# A nanobody against an AraC-family regulator from Vibrio ishigakensis

A proline closes the chain of this target, an AraC-family transcriptional regulator from Vibrio ishigakensis. Its ring marks one edge of a largely helical site where hydrophobic and charged side chains mingle.

Target: MVSNLIKESLEIGFLDRVINFIESKLESEISLPMLSQYLGVSESTVKRKLASEKHTFSELVRDKRVSRGATLLRAGRTPITQIADACGYKTAAHFSAAFKSVYGCTPKTFRRERRQP

Starting nanobody: QVQLQESGGGLVQPGGSLRLSCAASGSILLLNDMGWYRQPPGKQREWVATIASFGGIDYADSVKGRFAISRDNAKNTVYLQMNDLKPEDTAVYYCNAQRGRRSSWGQGTQVTVSS

Predicted complex (target, then binder):
Amino acid sequence: MVSNLIKESLEIGFLDRVINFIESKLESEISLPMLSQYLGVSESTVKRKLASEKHTFSELVRDKRVSRGATLLRAGRTPITQIADACGYKTAAHFSAAFKSVYGCTPKTFRRERRQP
Amino acid sequence: QVQLQESGGGLVQPGGSLRLSCAASGSILLLNDMGWYRQPPGKQREWVATIASFGGIDYADSVKGRFAISRDNAKNTVYLQMNDLKPEDTAVYYCNAQRGRRSSWGQGTQVTVSS
């Protein structure tokens, strides 16, 4: 709830808890019900609190997974298929589509250009 | 939109230390990859260090072991601790916030390493 009145760092604390959960599960299936259980609040509460800061759970998961992908791509050695698996994607195609939606270019292009965020 | 302000630059002798700060507007450190870049005189801007939104940290080879990036979410600030500074570290240092295609840059702070 936006109205957690105990701590004004709630947004940081709430997002921090969401991010920590996502990071602990990056290689696995992640679902909103799982996050809801972890946080001890309803799914609708999670959605509302995220939406108040213009986030969705699915976008946060995607962004975190492809951010890890970007880190692995900058290392310059791991095959795209292995990176996709390490980021929780079943296929390189799914990873590449998600990566492109976030970074505006394919993983192959990103690696070749060695752009840092 | 994210606004970034660097500080902490200055003149220092070789072997010295400086700590750069990057104050960010809003609560953005959890959602952005934060980084430091530098532009040496007459050269292109080059990457120095990144602290990813998921917490991973990476450094350019030229600064590894001498520089340390960190963040303080409560102060919404990213730091670059620079130790064992060398003349080749002389540059304007820029803070960057990156979330996908969205990129924000500070105005830069000058670091000069000279005897």

All structures and binding effects here are computed, and would need experiments to confirm them. Numbering is sequential along each chain and follows no antibody scheme. Substitutions are always in the binder, and target residues are identified as such.

## Around target T71 and L15

We begin with G56A in CDR2. The starting nanobody has no dependable pose, so the glycine has no contacts to assign. In the model, the substitution appears to enhance binding, and it is kept. A56 only grazes target T71, so the benefit may come from alanine restricting a flexible loop.

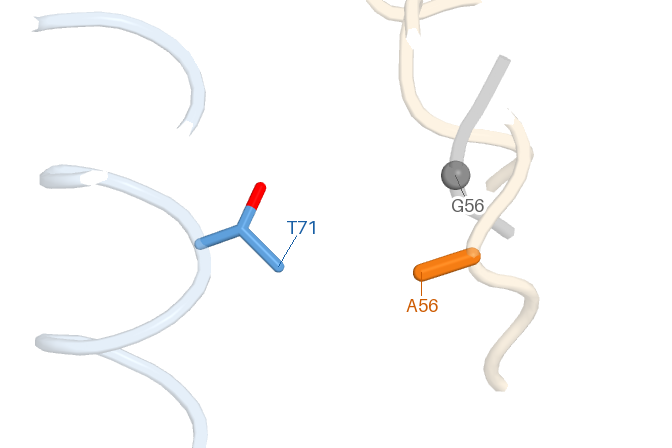
G56A near target T71, with the old side chain gray, the new one orange and target residues blue. Here and below, any dashes link polar atoms that lie close in one sampled model; a bond that most other predictions lack is treated as absent in the text.

S27T adds a methyl group to a CDR1 serine that brushes target L15 and D16. Predicted affinity is higher, and T27 is carried forward. The threonine makes no lasting contact, but binder I28 now rests on those target residues, suggesting an indirect effect on the loop.

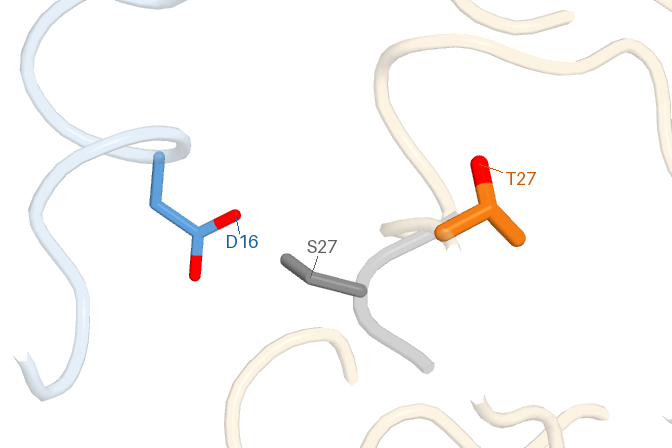
S27T beside target D16.

## The helical face and the terminal proline

L31F/F54Y/G100A/R101K involves all three CDRs. Binder L31 lies against target I19 and L60, and F54 against target E23, L26, K64, S67 and R68. Binder G100 skims target V102 and Y103, while R101 pairs backbones with the former and leans on the latter. The computed outcome is a large loss, with no reliable pose. Added bulk may crowd the interface, but no single substitution can be blamed.

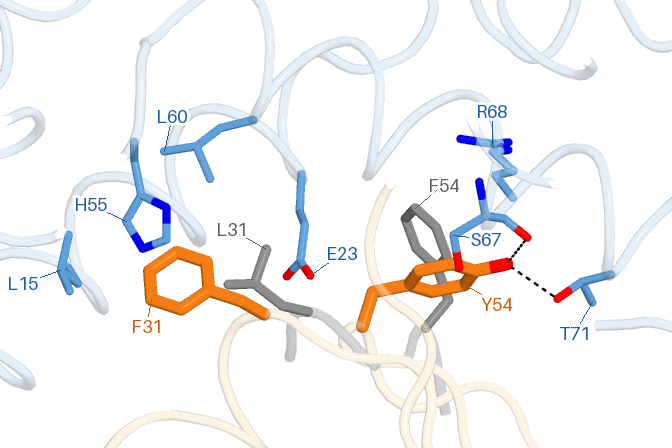
F54Y and L31F among target L15, E23, H55, L60, S67, R68 and T71.

Q98F replaces a CDR3 glutamine that just reaches target P117. It is likely very detrimental to binding and is dropped. The ring does settle on the proline, and binder L31 gains target L15. However, binder I28 leaves target L15 and D16, and binder D33 trades its salt bridge with target R74 for a hydrogen bond to target S67. Accommodating the ring seems to disturb the fit elsewhere.

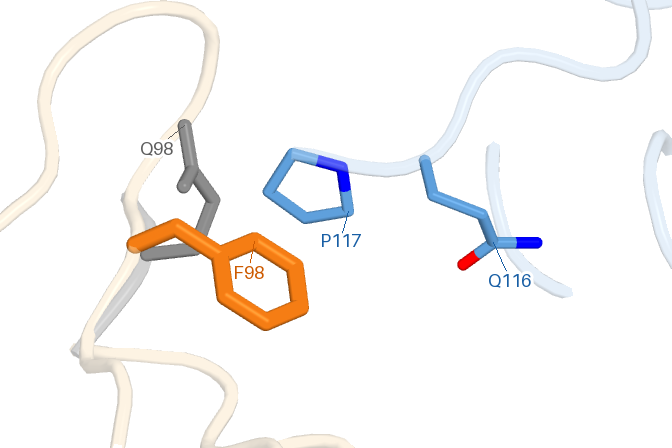
Q98F beside target Q116 and P117.

F54M/Q98F pairs that replacement of the glutamine near target P117 with a change to the phenylalanine spanning target E23, L26, K64, S67 and R68. Against the best design so far, it likely wins on binding, and both substitutions stay. M54 keeps only target E23 and L26, while F98 reaches target V102 and Y103 as well as P117. Binder L30 and L31 gain target L15.

Binder I28 and D33 change partners as they do with Q98F alone, so those changes cannot fully explain that loss. The two variants differ only at position 54, where flexible methionine plausibly lets F98 seat more fully.

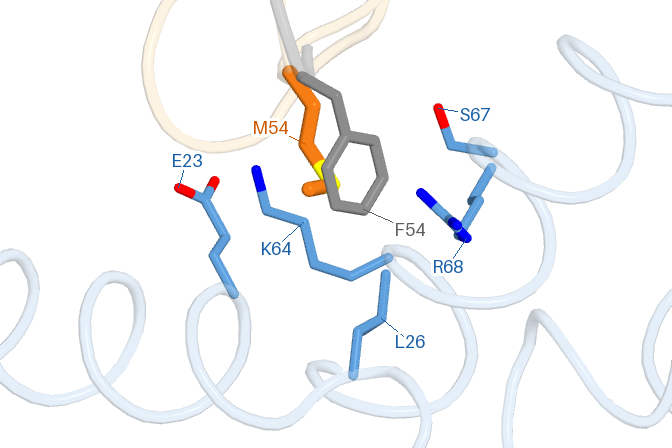
F54M with target E23, L26, K64, S67 and R68.

## Target H55 and the neighboring helices

In T50S/R99Q, the threonine is barely in reach of target R74 and Q116, while the arginine hydrogen-bonds to target H55 and forms a salt bridge with target D63. The variant performs far worse in the prediction. S50 has no steady partner, and Q99 only brushes the arginine's partners. Binder L30, Y37 and W47 also lose contacts with target L15, P117 and Q116, respectively. A weaker hold around target H55 may contribute, though T50S could too.

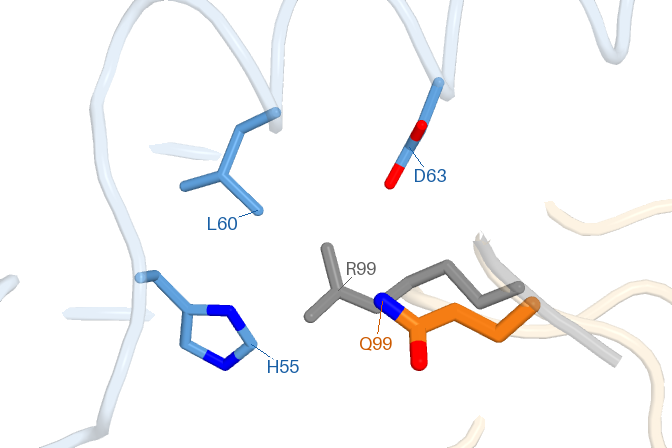
R99Q near target H55, L60 and D63.

Next comes T27S/L30I/D58G/R101G. Binder T27 by now rests on target L15, and L30 covers target L15, D16 and I19, with a backbone hydrogen bond to target K64. Binder D58 lies against target R74, and R101 against target V102, with a hydrogen bond to the target's K100 backbone. Modeled binding is greatly enhanced, making this the best design so far.

The pose shifts. I30 extends to target I12, while binder L31 now bonds to target K64 through its backbone and meets target E53. S27 and G58 make no steady contact, and G101 hardly touches target V102. Shedding side chains may let CDR1 settle further onto the hydrophobic patch, but the credit belongs to the whole set.

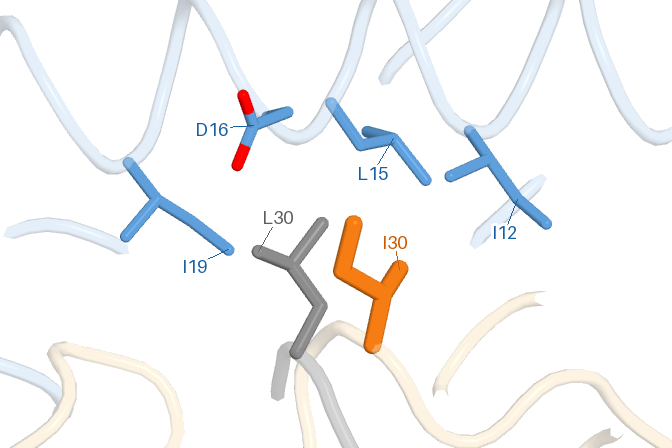
L30I against target I12, L15, D16 and I19.

T50W/S103H enlarges a threonine that grazes target R74 and a serine that sits against target P117, hydrogen-bonded to its backbone. Predicted affinity is much lower, and no convincing pose emerges. The indole may not fit, or histidine may spoil the serine's short hydrogen bond.

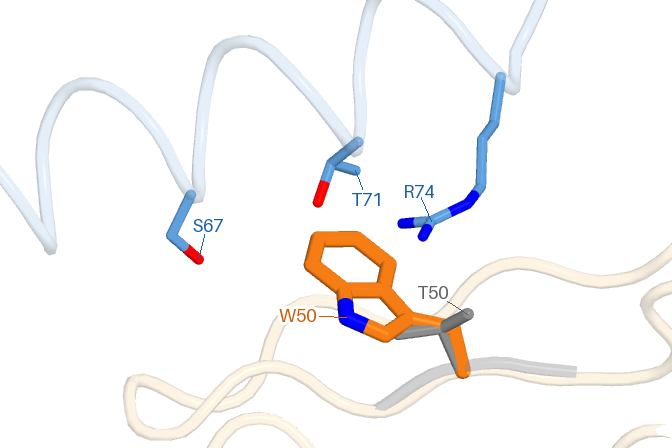
T50W laid onto the earlier design's pose, with target S67, T71 and R74.

R99Y replaces an arginine that now forms a salt bridge and a hydrogen bond with target E53, and both packs and hydrogen-bonds with target H55. The computed outcome is essentially no change, so arginine stays. Tyrosine preserves both interactions with the histidine and adds packing on target L60 and D63, which apparently offsets the lost charge pair.

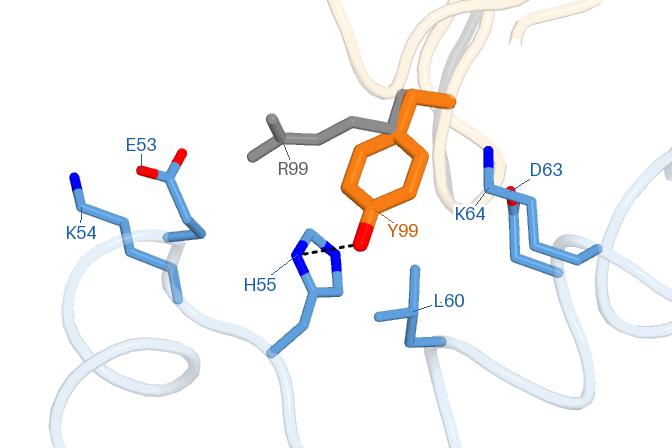
R99Y among target E53, K54, H55, L60, D63 and K64.

## From target I12 to the surface around K64

In I28R/M54Y/G100S/G101V, the isoleucine lightly touches target E11, I12, L15 and E53, and the methionine lies across target I19, E23, L26 and K64. Binder G100 makes a backbone hydrogen bond to target D63, and G101 skims target V102. The set is likely highly detrimental to binding.

The new contacts look attractive. R28 forms a salt bridge with target D16, Y54 reaches target S67, R68 and T71, S100 bonds to target D63, and V101 meets target V102 and Y103. But position 54 leaves target I19 and K64, binder I30 loses target I12 and L15, and binder L31 loses target E53. The gains probably fail to repay the lost packing.

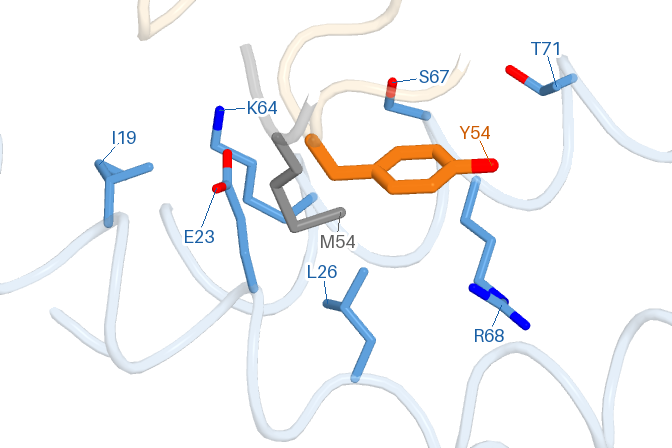
M54Y with target I19, E23, L26, K64, S67, R68 and T71.

I28V removes one carbon from that isoleucine at the fringe of target E11, I12, L15 and E53. It likely loses on binding by a wide margin. V28 packs against target L15, yet binder I30 releases target I12 and binder G100 loses its bond to target D63. The isoleucine may help position the loop, although these contacts hardly explain so large an effect.

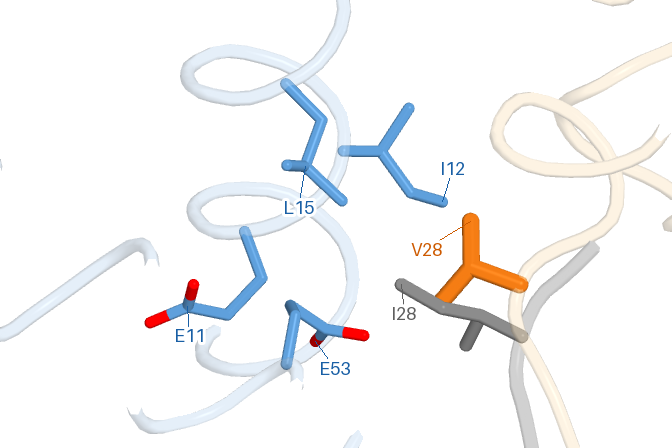
I28V near target E11, I12, L15 and E53.

S53D/M54F/N96M/G100Y alters the serine bonded to target K64, the methionine over target I19, E23, L26 and K64, the asparagine against target P117, and the glycine bonded to target D63. It performs far worse in the model and finds no dependable pose. Aspartate might seem a natural partner for the lysine, but all four side chains grow, so crowding is plausible.

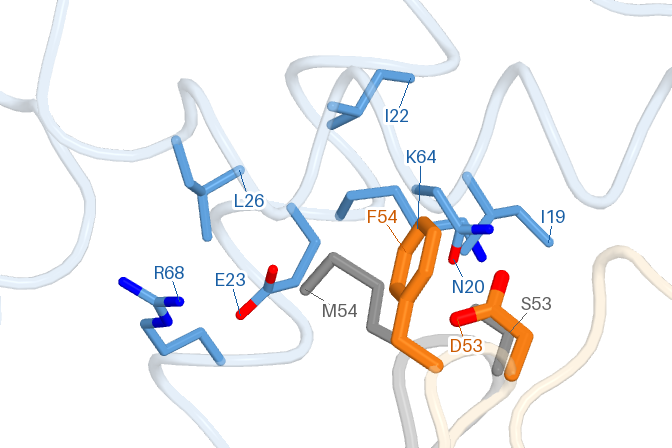
M54F and S53D laid onto the earlier design's pose, with target I19, N20, I22, E23, L26, K64 and R68.

M54F alone restores the starting residue where methionine covers target I19, E23, L26 and K64. It appears to impair modeled binding. Phenylalanine keeps the same partners, but over in CDR3, R99 loses its packing on target H55 and G100 its bond to target D63. As the earlier Q98F pair suggests, a rigid ring here seems to compromise the seating of CDR3.

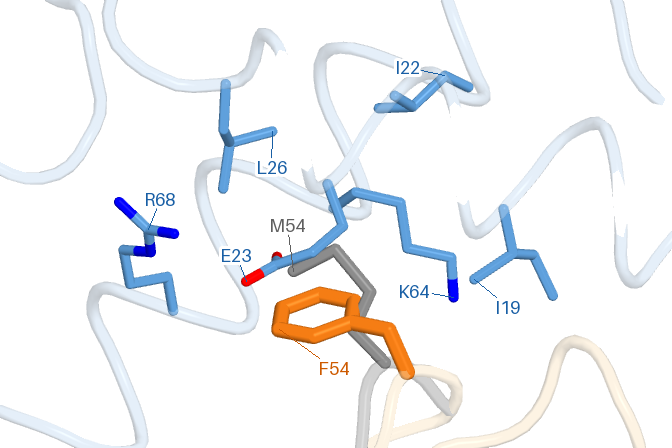
M54F with target I19, I22, E23, L26, K64 and R68.

S53A/R99L removes the hydroxyl bonded to target K64 and the arginine engaging target E53 and H55. Affinity is expected to be about unchanged, and the pair is not adopted. A53 brushes target I19 and K64, and L99 still packs on target H55, while binder I30 loses target I19 and L31 loses target E53. Neither residue's polar interactions appear essential, unless the two substitutions compensate for each other.

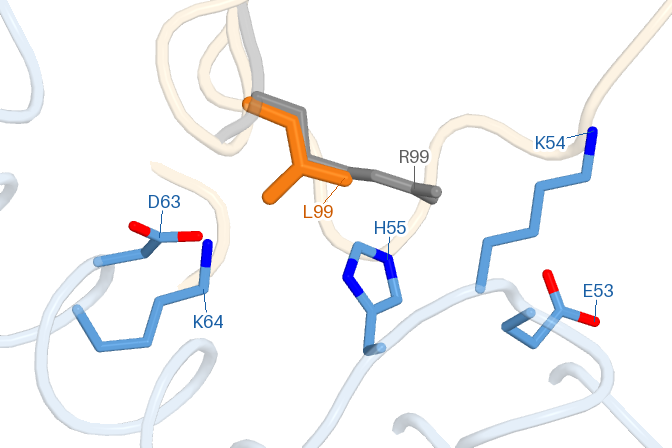
R99L near target E53, K54, H55, D63 and K64.

S53R/G101I enlarges that same serine, bonded to target K64, and the glycine skimming target V102. The predicted outcome is a severe loss, without a credible pose. Arginine would bring bulk and positive charge next to the lysine, while isoleucine could restrict CDR3. Either might be responsible.

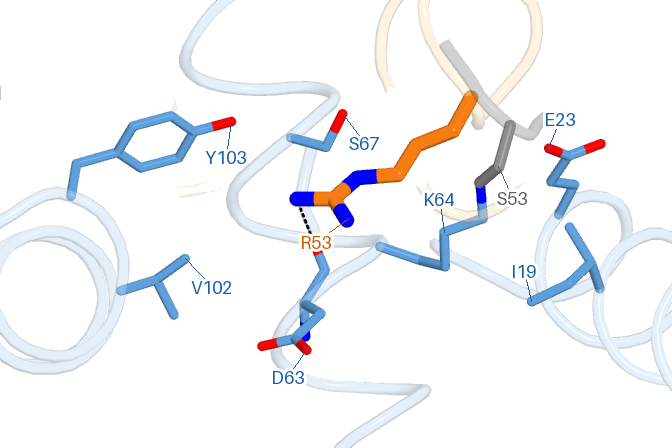
S53R among target I19, E23, D63, K64, S67, V102 and Y103.

## Target S67 and the flanking contacts

In T50R/A52T/M54Y/G100N, the threonine and alanine just reach target R74 and S67, respectively. The methionine spans target I19, E23, L26 and K64, and the glycine bonds to target D63. The combination is likely very detrimental to binding, and its placement is uncertain. Arginine near target R74 and extra bulk across CDR2 are both plausible liabilities.

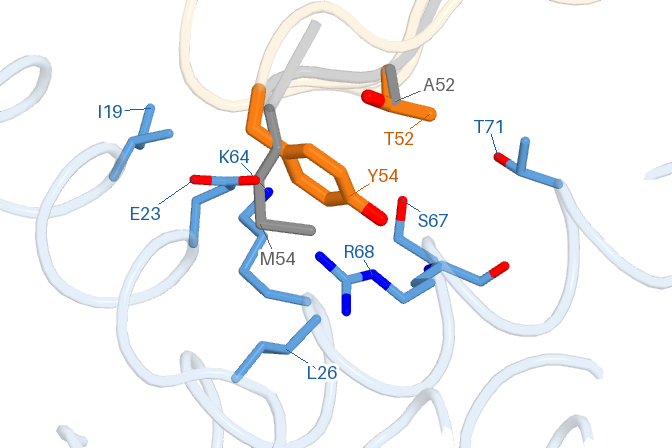
M54Y and A52T laid onto the earlier design's pose, with target I19, E23, L26, K64, S67, R68 and T71.

D33N/G101P changes the aspartate hydrogen-bonded to target S67 and the glycine at the edge of target V102. It likely loses heavily on binding, with no settled pose. Asparagine can still hydrogen-bond but lacks the charge, and proline sharply constrains the backbone. Their effects cannot be separated here.

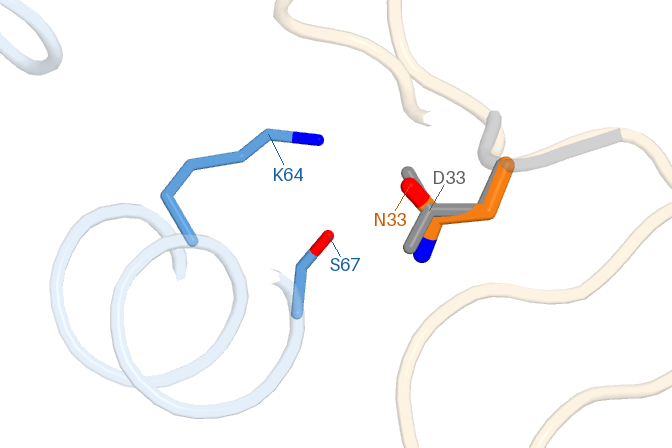
D33N laid onto the earlier design's pose, with target K64 and S67.

L31I/N96Y/F98L/S103D involves the leucine that packs on target L15, I19 and E53 and bonds through its backbone to target K64. The other three residues all meet target P117, with binder F98 also covering target V102 and Y103. The variant performs far worse in the prediction and has no trustworthy pose. Reshaping the cluster around the proline may be costly, as may branching at position 31.

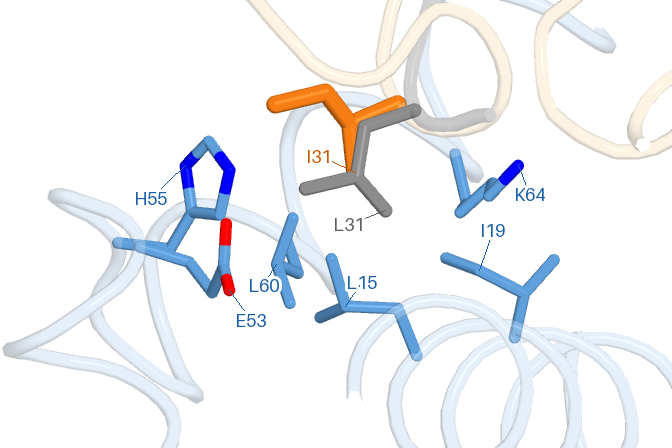
L31I among target L15, I19, E53, H55, L60 and K64.

## What this target wants

The best design overall comes from the T27S/L30I/D58G/R101G variant. It differs from the start by L30I/F54M/G56A/D58G/Q98F/R101G, has a confidently modeled interface, and is predicted to bind far better.

Its sequence: QVQLQESGGGLVQPGGSLRLSCAASGSILILNDMGWYRQPPGKQREWVATIASMGAIGYADSVKGRFAISRDNAKNTVYLQMNDLKPEDTAVYYCNAFRGGRSSWGQGTQVTVSS

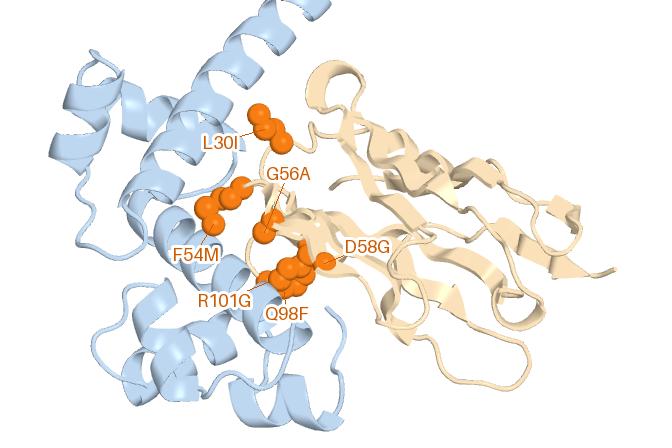
The final complex, with the target pale blue, the binder pale orange and side chains that differ from the start as orange spheres.

The predictions favor aliphatic CDR1 side chains, I30 and L31, over target I12, L15 and I19, with binder I28 intact beside them. They prefer flexible methionine to phenylalanine at binder position 54, against target I19, E23, L26 and K64. With that methionine present, aromatic F98 fits against target V102, Y103 and P117. Binder N96, S103, Y37 and R45 gather around the target's terminal Q116 and P117, and binder W47 rests on target R74.

Binder D33, S53 and G100 supply hydrogen bonds to target S67, K64 and D63, respectively, though alanine is tolerated at 53 alongside L99. Position 99 seems to need a side chain that packs on target H55, whether arginine, tyrosine or leucine. Alanine is favored over glycine at 56.

The predictions argue against shortening binder I28 or putting a ring at 54 alongside F98. They also discourage bulk at binder positions 50, 53, 100 and 101, although that evidence comes only from combined substitutions. Above all, they favor keeping CDR1 and CDR3 seated together over gaining a new contact at the expense of either.